Antibody Fv against a bacterial HIT domain-containing protein: mutations and their predicted effects

The target is a HIT domain-containing protein from Bacteria, possibly a single domain of it: MDCLFCKIVAKDIPSQTIVETDHVIVIPDIAPKAKVHVLAIPKQHLVTFTDFTDDTKSIMGELTMAVKQAVQQLGIAESGYKVIVNNGRDGGQAVPHLHMHVLGGERVKGVT

The starting binder is an antibody Fv, with its heavy chain written HC and its light chain LC, each numbered sequentially from its first residue: VH: EVQLVESGGGLVKPGGSLKLSCAASGFTFKDYYMSWVRQTPEKRLEWVAMISGKGDKTYYPDSVKGRFTISRDNAKNTLYLQMSSLRSEDTAMYYCARLDYVGVAAYWGQGTLVTVSA VL: DIQMTQSPASQSASLGESVTITCLASQTVDRILAWYQQKPGKSPQLLIYAAKRLADGVPSRFSGSGSGTKFSFKISSLQAEDFVSYYCQQSFSTPFTFGGGTKLEIK

All structures here are computed, and each effect on binding was likewise inferred by comparing the interface scores a structure prediction model gave to the designs, not measured in a laboratory.

Round 1 combined three mutations: HC Y32F, LC T94S and LC F96L. Together they are predicted to impair binding severely, so the starting design was kept. HC Tyr32, in CDR-H1, had hydrogen-bonded to target Gln16 and packed against it. In CDR-L3, LC Phe96 lay against target Pro14, while LC Thr94 came only marginally near Asp12. The variant could not be placed on the target with confidence, so its contacts cannot be read. Phe lacks the Tyr hydroxyl and Leu lacks an aromatic ring; either loss may have mattered, but the round cannot separate them.

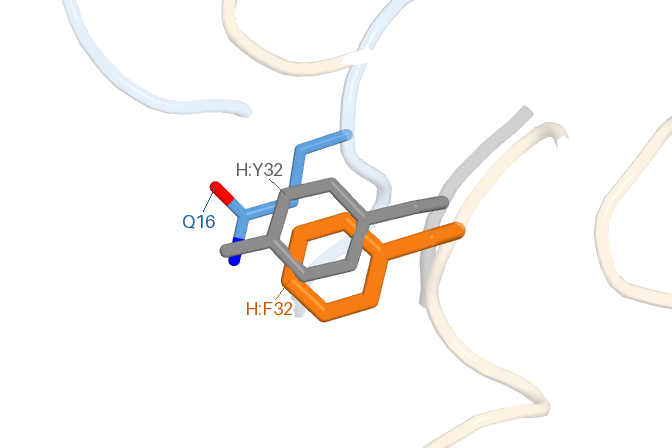
HC Y32F beside target Gln16, with the old side chain in gray, the new one in orange and the target in blue. Dashes in these pictures mark polar contacts in a single prediction; some don't hold up in repeat predictions, and the text doesn't count them.

Round 2 brought together HC K30S, HC D56S and LC R53N. Predicted binding is weaker than for the best design so far, still the starting one, and the mutations were dropped. HC Asp56, in CDR-H2, had formed a salt bridge with target Lys11; Ser carries no charge and only grazed that lysine. LC Arg53, in CDR-L2, had packed on target Ala31, and the shorter Asn hardly reached it. HC residue 30 had no lasting contact either way. HC Tyr59 gained packing on target Asp12. The lost charge pair is a plausible contributor, though the three changes were never tested apart.

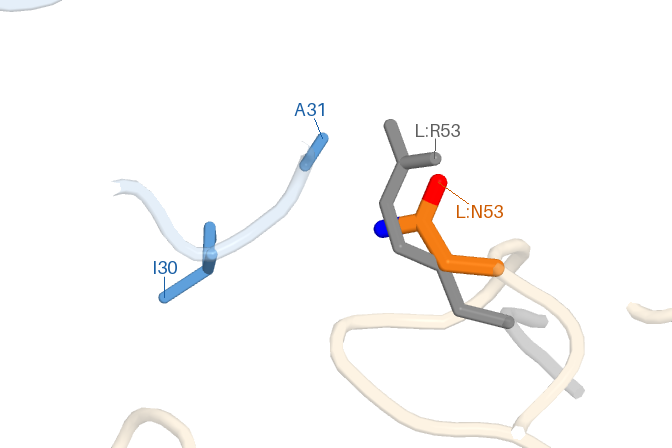
LC R53N, with target Ile30 and Ala31 drawn.

Round 3 made one mutation, LC F96W. It is predicted to impair binding by a wide margin, and the best design so far stayed unchanged. The original Phe packed on target Pro14 from CDR-L3. With Trp there, the model gave no dependable placement, so there are no new contacts to compare. Trp is also aromatic but larger, so a likely reason is that its extra bulk suits this site poorly.

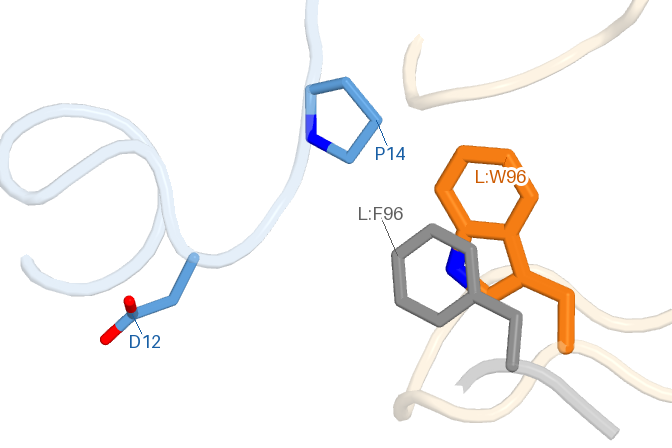
LC F96W near target Asp12 and Pro14.

Round 4 tested HC Y33D, again alone. Predicted binding is far weaker, and Tyr33 was retained. This CDR-H1 residue had packed its ring on target Lys11 and Pro14. The Asp variant yielded no trustworthy pose. Asp is small and charged, so it probably cannot replace the broad aromatic surface that covered Pro14, even with a positively charged lysine close by.

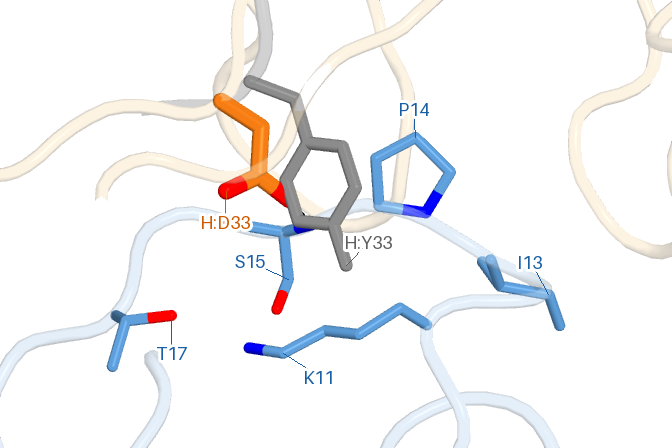
HC Y33D, with target Lys11, Ile13, Pro14, Ser15 and Thr17 drawn.

Round 5 returned to the neighboring residue with HC Y32W. This mutation is predicted to impair binding greatly, and the best design so far was not replaced. Tyr32 had both hydrogen-bonded to and packed on target Gln16; the Trp version could not be docked reliably. Trp keeps an aromatic surface but has no hydroxyl, which may be why it fails here. The Phe variant of Round 1 lacked that group too, although it came with other changes.

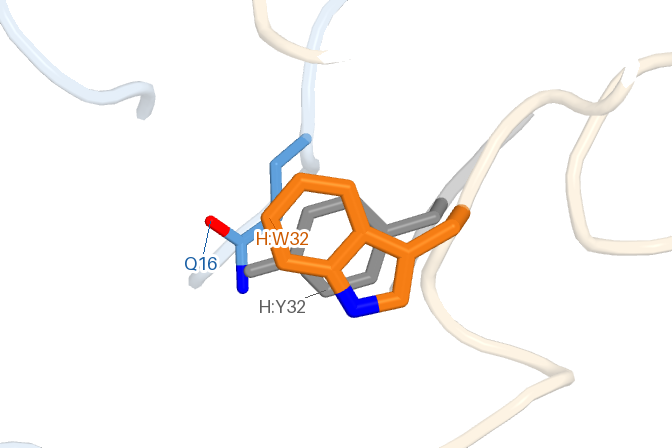
HC Y32W at target Gln16.

Round 6 joined HC Y101W, LC Y49N and LC S91G. Predicted binding is essentially unchanged, so the set was not carried forward. In CDR-H3, HC Tyr101 had only skimmed target Ile30, whereas Trp101 packed on Leu4, Ile8, Ile27, Pro28 and Ile30 and hydrogen-bonded to the backbone of Pro28. LC Tyr49, a framework residue, had hydrogen-bonded to the backbone of target Ile30; Asn49 packed on Ile30 instead. LC residue 91 stayed at the margin of Ile13.

Elsewhere, LC Arg53 gained packing on target Pro32 and LC Phe92 on Leu4. Against that, HC Asp31 lost its backbone hydrogen bond with Thr17, HC Tyr32 its hydrogen bond to Gln16, and HC Tyr33 its packing on Lys11. The new nonpolar contact may have been offset by these losses.

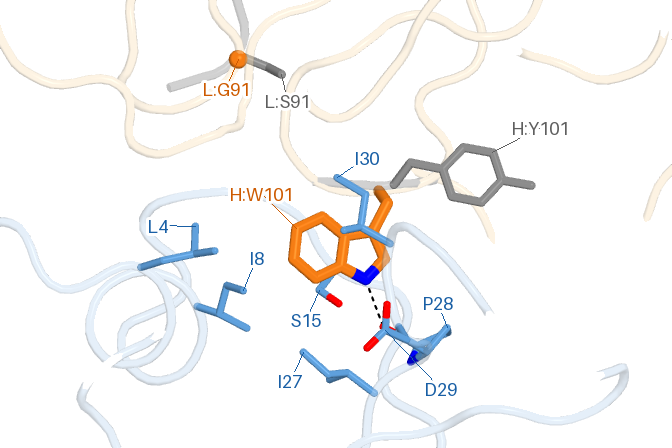
HC Y101W and LC S91G, with target Leu4, Ile8, Ile27, Pro28 and Ile30 among the residues drawn.

Round 7 examined LC F96L by itself. It is predicted to impair binding heavily, and Phe96 remained in the best design so far. Phe had packed on target Pro14, while the Leu variant gave no pose firm enough to interpret. Leu is nonpolar but has no aromatic ring, so the loss of that flat surface against proline is a reasonable explanation.

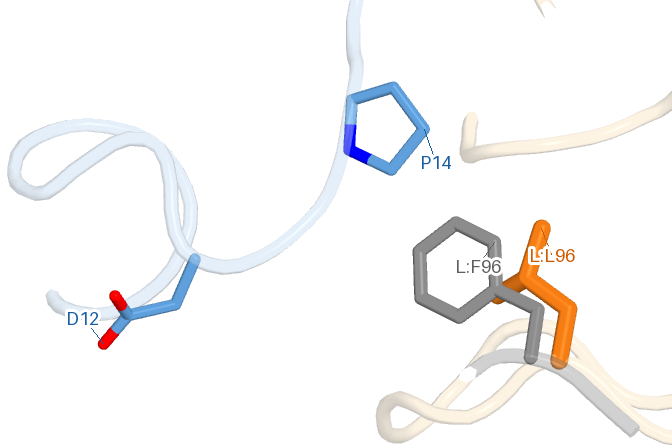
LC F96L near target Asp12 and Pro14.

Round 8 changed HC S52A. Predicted binding is about level with the best design so far, which was left as it was. Both Ser and Ala, in CDR-H2, sat just at the edge of target Lys11. Around them, HC Tyr33 gained packing on target Ser15 and HC Tyr59 a hydrogen bond to the backbone of Asp12. The Ser hydroxyl had no recorded bond to the target, which may be why removing it cost little.

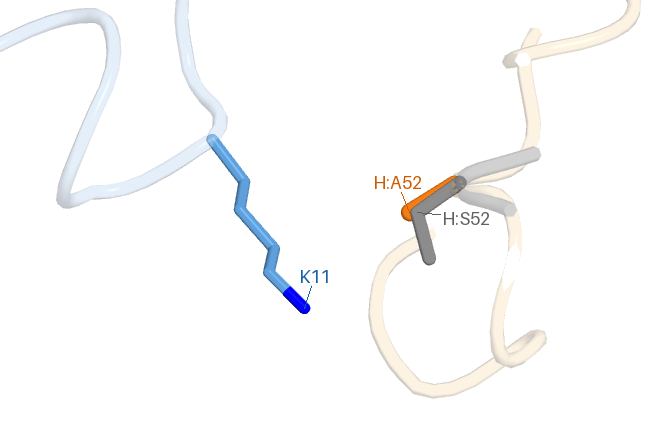
HC S52A beside target Lys11.

Round 9 grouped HC Y32T, HC Y33D and HC K57F. The trio is predicted to impair binding drastically, and none of it was kept. Tyr32 had served target Gln16, and Tyr33 had covered Lys11 and Pro14. Lys57, in CDR-H2, had hydrogen-bonded to the backbone of target Ala10 and packed on Lys11. No credible pose emerged for the variant. Y33D had already failed alone, so this result says little about Phe at position 57.

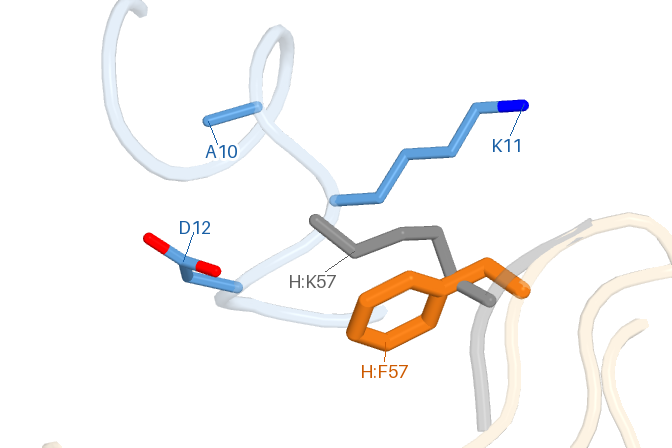
HC K57F, laid onto the earlier design's pose, with target Ala10, Lys11 and Asp12.

Round 10 paired HC K57Y with LC Y49F and LC R53Y. Predicted binding is much weaker, and the best design so far stood. Lys57 had bonded to the backbone of target Ala10, LC Tyr49 to the backbone of Ile30, and LC Arg53 had packed on Ala31. The model was too unsure of the new complex to show what replaced them. Phe49 lacks the Tyr hydroxyl and Tyr57 lacks the Lys charge; either could have contributed, but neither was isolated.

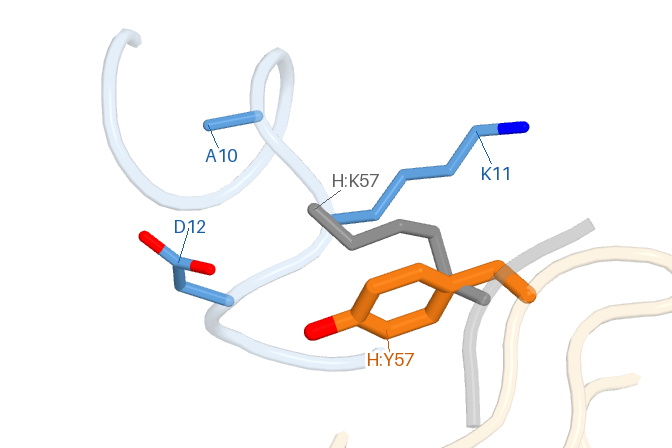
HC K57Y, laid onto the earlier design's pose, with target Ala10, Lys11 and Asp12.

Round 11 introduced HC V104A. It is predicted to improve binding, and it became part of the best design so far. Residue 104 lies in CDR-H3, yet neither Val nor Ala held any steady contact with the target. The contacts therefore do not explain the gain. Ala is smaller, and an indirect effect within the binder is possible but not shown.

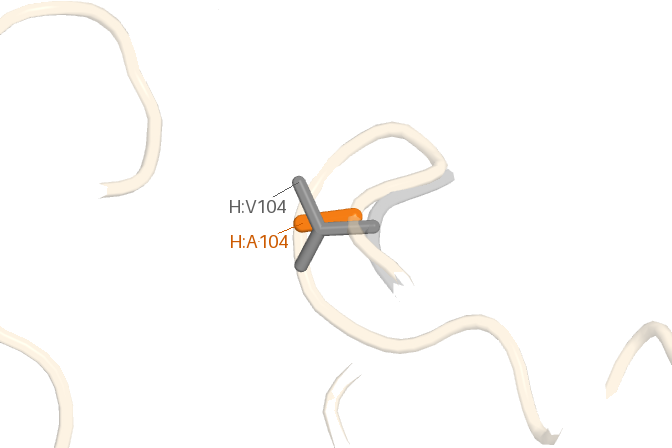
HC V104A, which has no target residue close enough to draw.

Round 12 put HC G103M into that design. Predicted binding is far weaker, and Gly103 was kept. From CDR-H3, Gly103 had formed a backbone-to-backbone hydrogen bond with target Pro14. The Met variant could not be positioned with any certainty. Gly has no side chain beyond a hydrogen, so the long Met side chain probably crowds this tight contact.

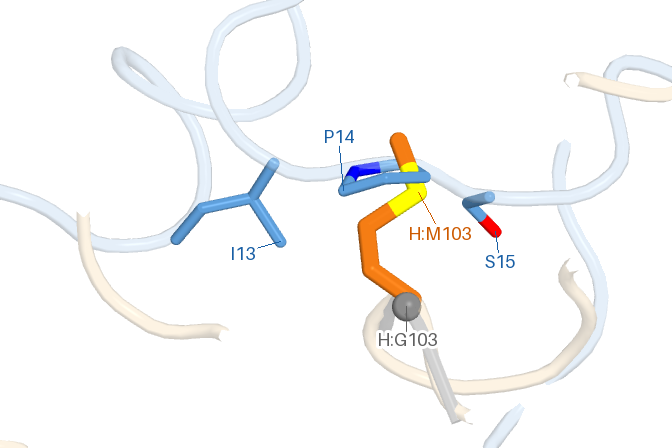
HC G103M, laid onto the earlier design's pose, with target Ile13, Pro14 and Ser15.

Round 13 substituted LC F92W. Predicted binding is stronger, and the mutation was carried forward. In CDR-L3, Phe92 had packed only on target Lys7. Trp92 packed on Asp2, Leu4, Lys7 and Ile13, and its own backbone hydrogen-bonded to Lys7. One apparent drawback was that LC Arg53 now sat near target Lys33, which has the same charge. The larger aromatic surface of Trp, reaching nonpolar Leu4 and Ile13, is the likely source of the gain.

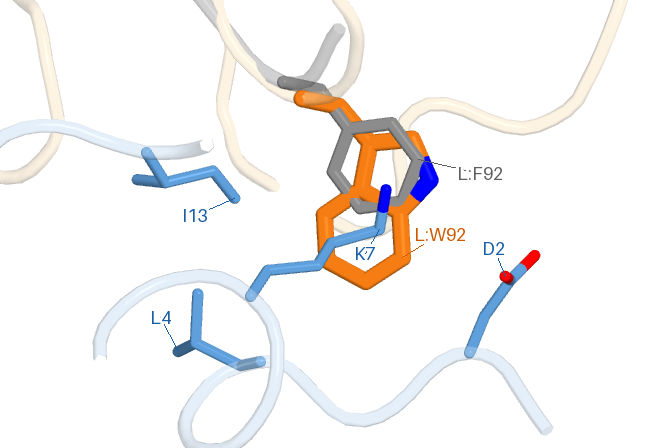
LC F92W among target Asp2, Leu4, Lys7 and Ile13.

Round 14 merged HC S52T, HC Y101S and LC I32V. As a set they are predicted to improve binding, and all three joined the best design so far. HC Thr52 packed on target Lys11, which Ser had only approached. HC Ser101 packed on Ile30, where Tyr had made slight contact. In CDR-L1, LC Ile32 had packed on Leu4, and the smaller Val mostly gave that up.

HC Tyr33 also gained a hydrogen bond to the backbone of target Lys11, while HC Tyr59 lost packing on Lys11 and HC Val102 lost packing on Ile13. The extra methyl of Thr may help it cover Lys11, but the gain belongs to the set.

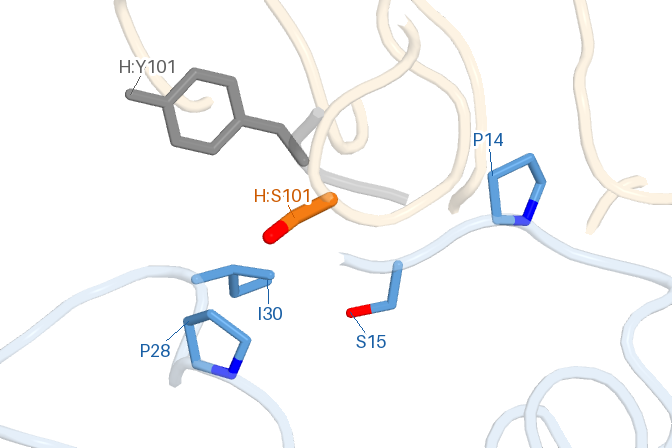
HC Y101S, with target Pro14, Ser15, Pro28 and Ile30 drawn.

Round 15 tried HC D100P. It is predicted to impair binding strongly, and the best design so far did not change. Asp100, in CDR-H3, had been only peripheral to target Pro14 and Ser15, and Pro100 was peripheral to Pro14. The larger changes lay nearby: HC Tyr33 lost its hydrogen bond to the backbone of Lys11, HC Tyr59 its bond to Asp12, and HC Leu99 its packing on Pro14.

New contacts did form, with HC Tyr33 on Ile13, HC Val102 on Leu4, and HC Ser101 hydrogen-bonded to the backbone of Pro14. Pro is a rigid residue, so it may have disturbed the loop around it.

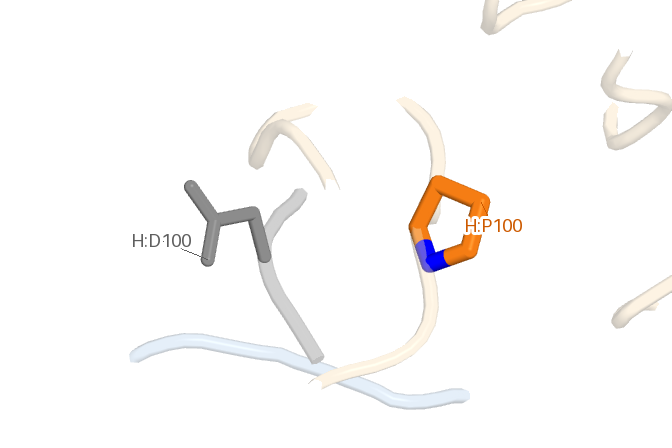
HC D100P, with the old binder laid onto the new pose and no target residue close enough to draw.

Round 16 placed LC F96W in the improved background. Predicted binding is weaker, though not by the wide margin seen in Round 3, and Phe96 stayed. This time the pose was readable: Trp96 still packed on target Pro14, as Phe had. HC Val102 gained packing on Ile13, but HC Tyr33 lost its hydrogen bond to the backbone of Lys11. That lost polar contact may account for part of the drop.

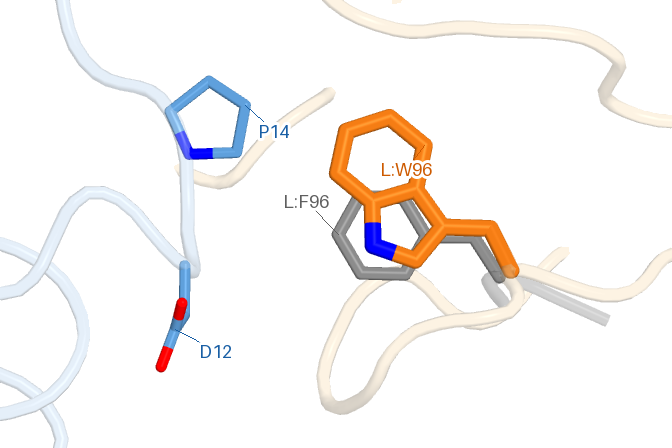
LC F96W in the improved design, near target Asp12 and Pro14.

Round 17 altered HC D31Y. It is predicted to impair binding, and Asp31 was retained. The backbone hydrogen bond between residue 31 and target Thr17 survived. HC Val102 gained packing on Ile13, while HC Ser101 lost its packing on Ile30. These modest shifts do not fully explain the result; the greater bulk of Tyr may be a factor.

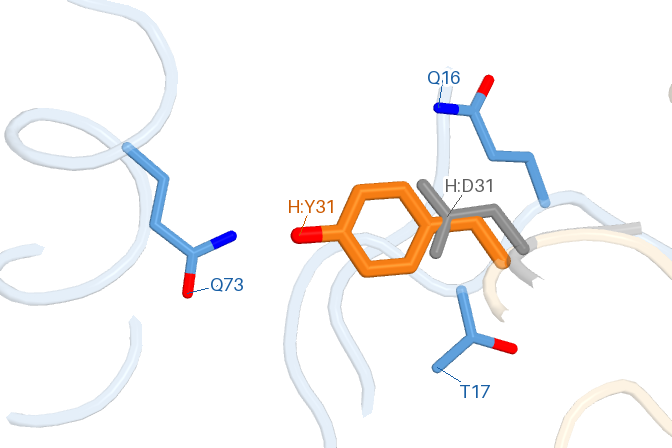
HC D31Y, with target Gln16, Thr17 and Gln73 drawn.

The best design overall is therefore the one reached in Round 14, carrying HC S52T, Y101S and V104A with LC I32V and F92W. Its predicted binding is far stronger than that of the starting design: VH: EVQLVESGGGLVKPGGSLKLSCAASGFTFKDYYMSWVRQTPEKRLEWVAMITGKGDKTYYPDSVKGRFTISRDNAKNTLYLQMSSLRSEDTAMYYCARLDSVGAAAYWGQGTLVTVSA VL: DIQMTQSPASQSASLGESVTITCLASQTVDRVLAWYQQKPGKSPQLLIYAAKRLADGVPSRFSGSGSGTKFSFKISSLQAEDFVSYYCQQSWSTPFTFGGGTKLEIK

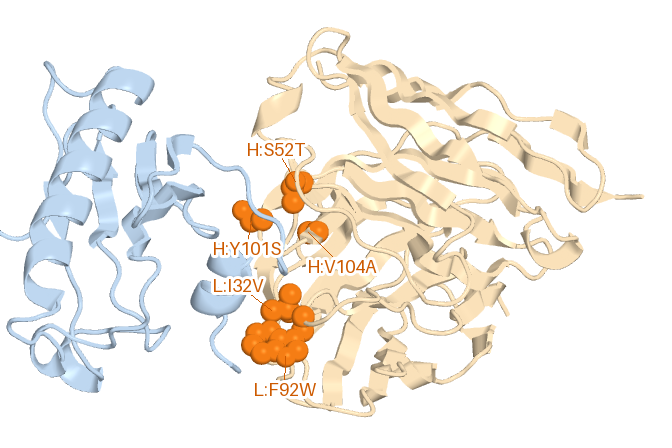
The whole final complex, with the target in pale blue, the binder in pale orange and the side chains that differ from the start as orange spheres.

For this target, the predictions favor a binder built around Pro14 and Lys11. HC Tyr33, HC Met50, HC Leu99 and LC Phe96 pack on Pro14, while HC Val102 and Gly103 hold its backbone. Position LC 96 favors Phe: Leu and Trp both failed alone, Trp less badly in the improved design. HC 33 favors an aromatic residue over Asp, HC 32 favors Tyr with its hydroxyl, and HC 103 favors Gly.

A large aromatic residue is favored at LC 92, where Trp reaches Leu4, Lys7 and Ile13. Ala is favored at HC 104, for reasons the contacts do not reveal. Thr at HC 52, Ser at HC 101 and Val at LC 32 look acceptable together, but their separate merits are unknown. HC Lys57, LC Tyr49 and LC Arg53 are sensibly kept, although each was changed only alongside other residues. The predictions advise against Pro at HC 100, Tyr at HC 31 and any added bulk at HC 103.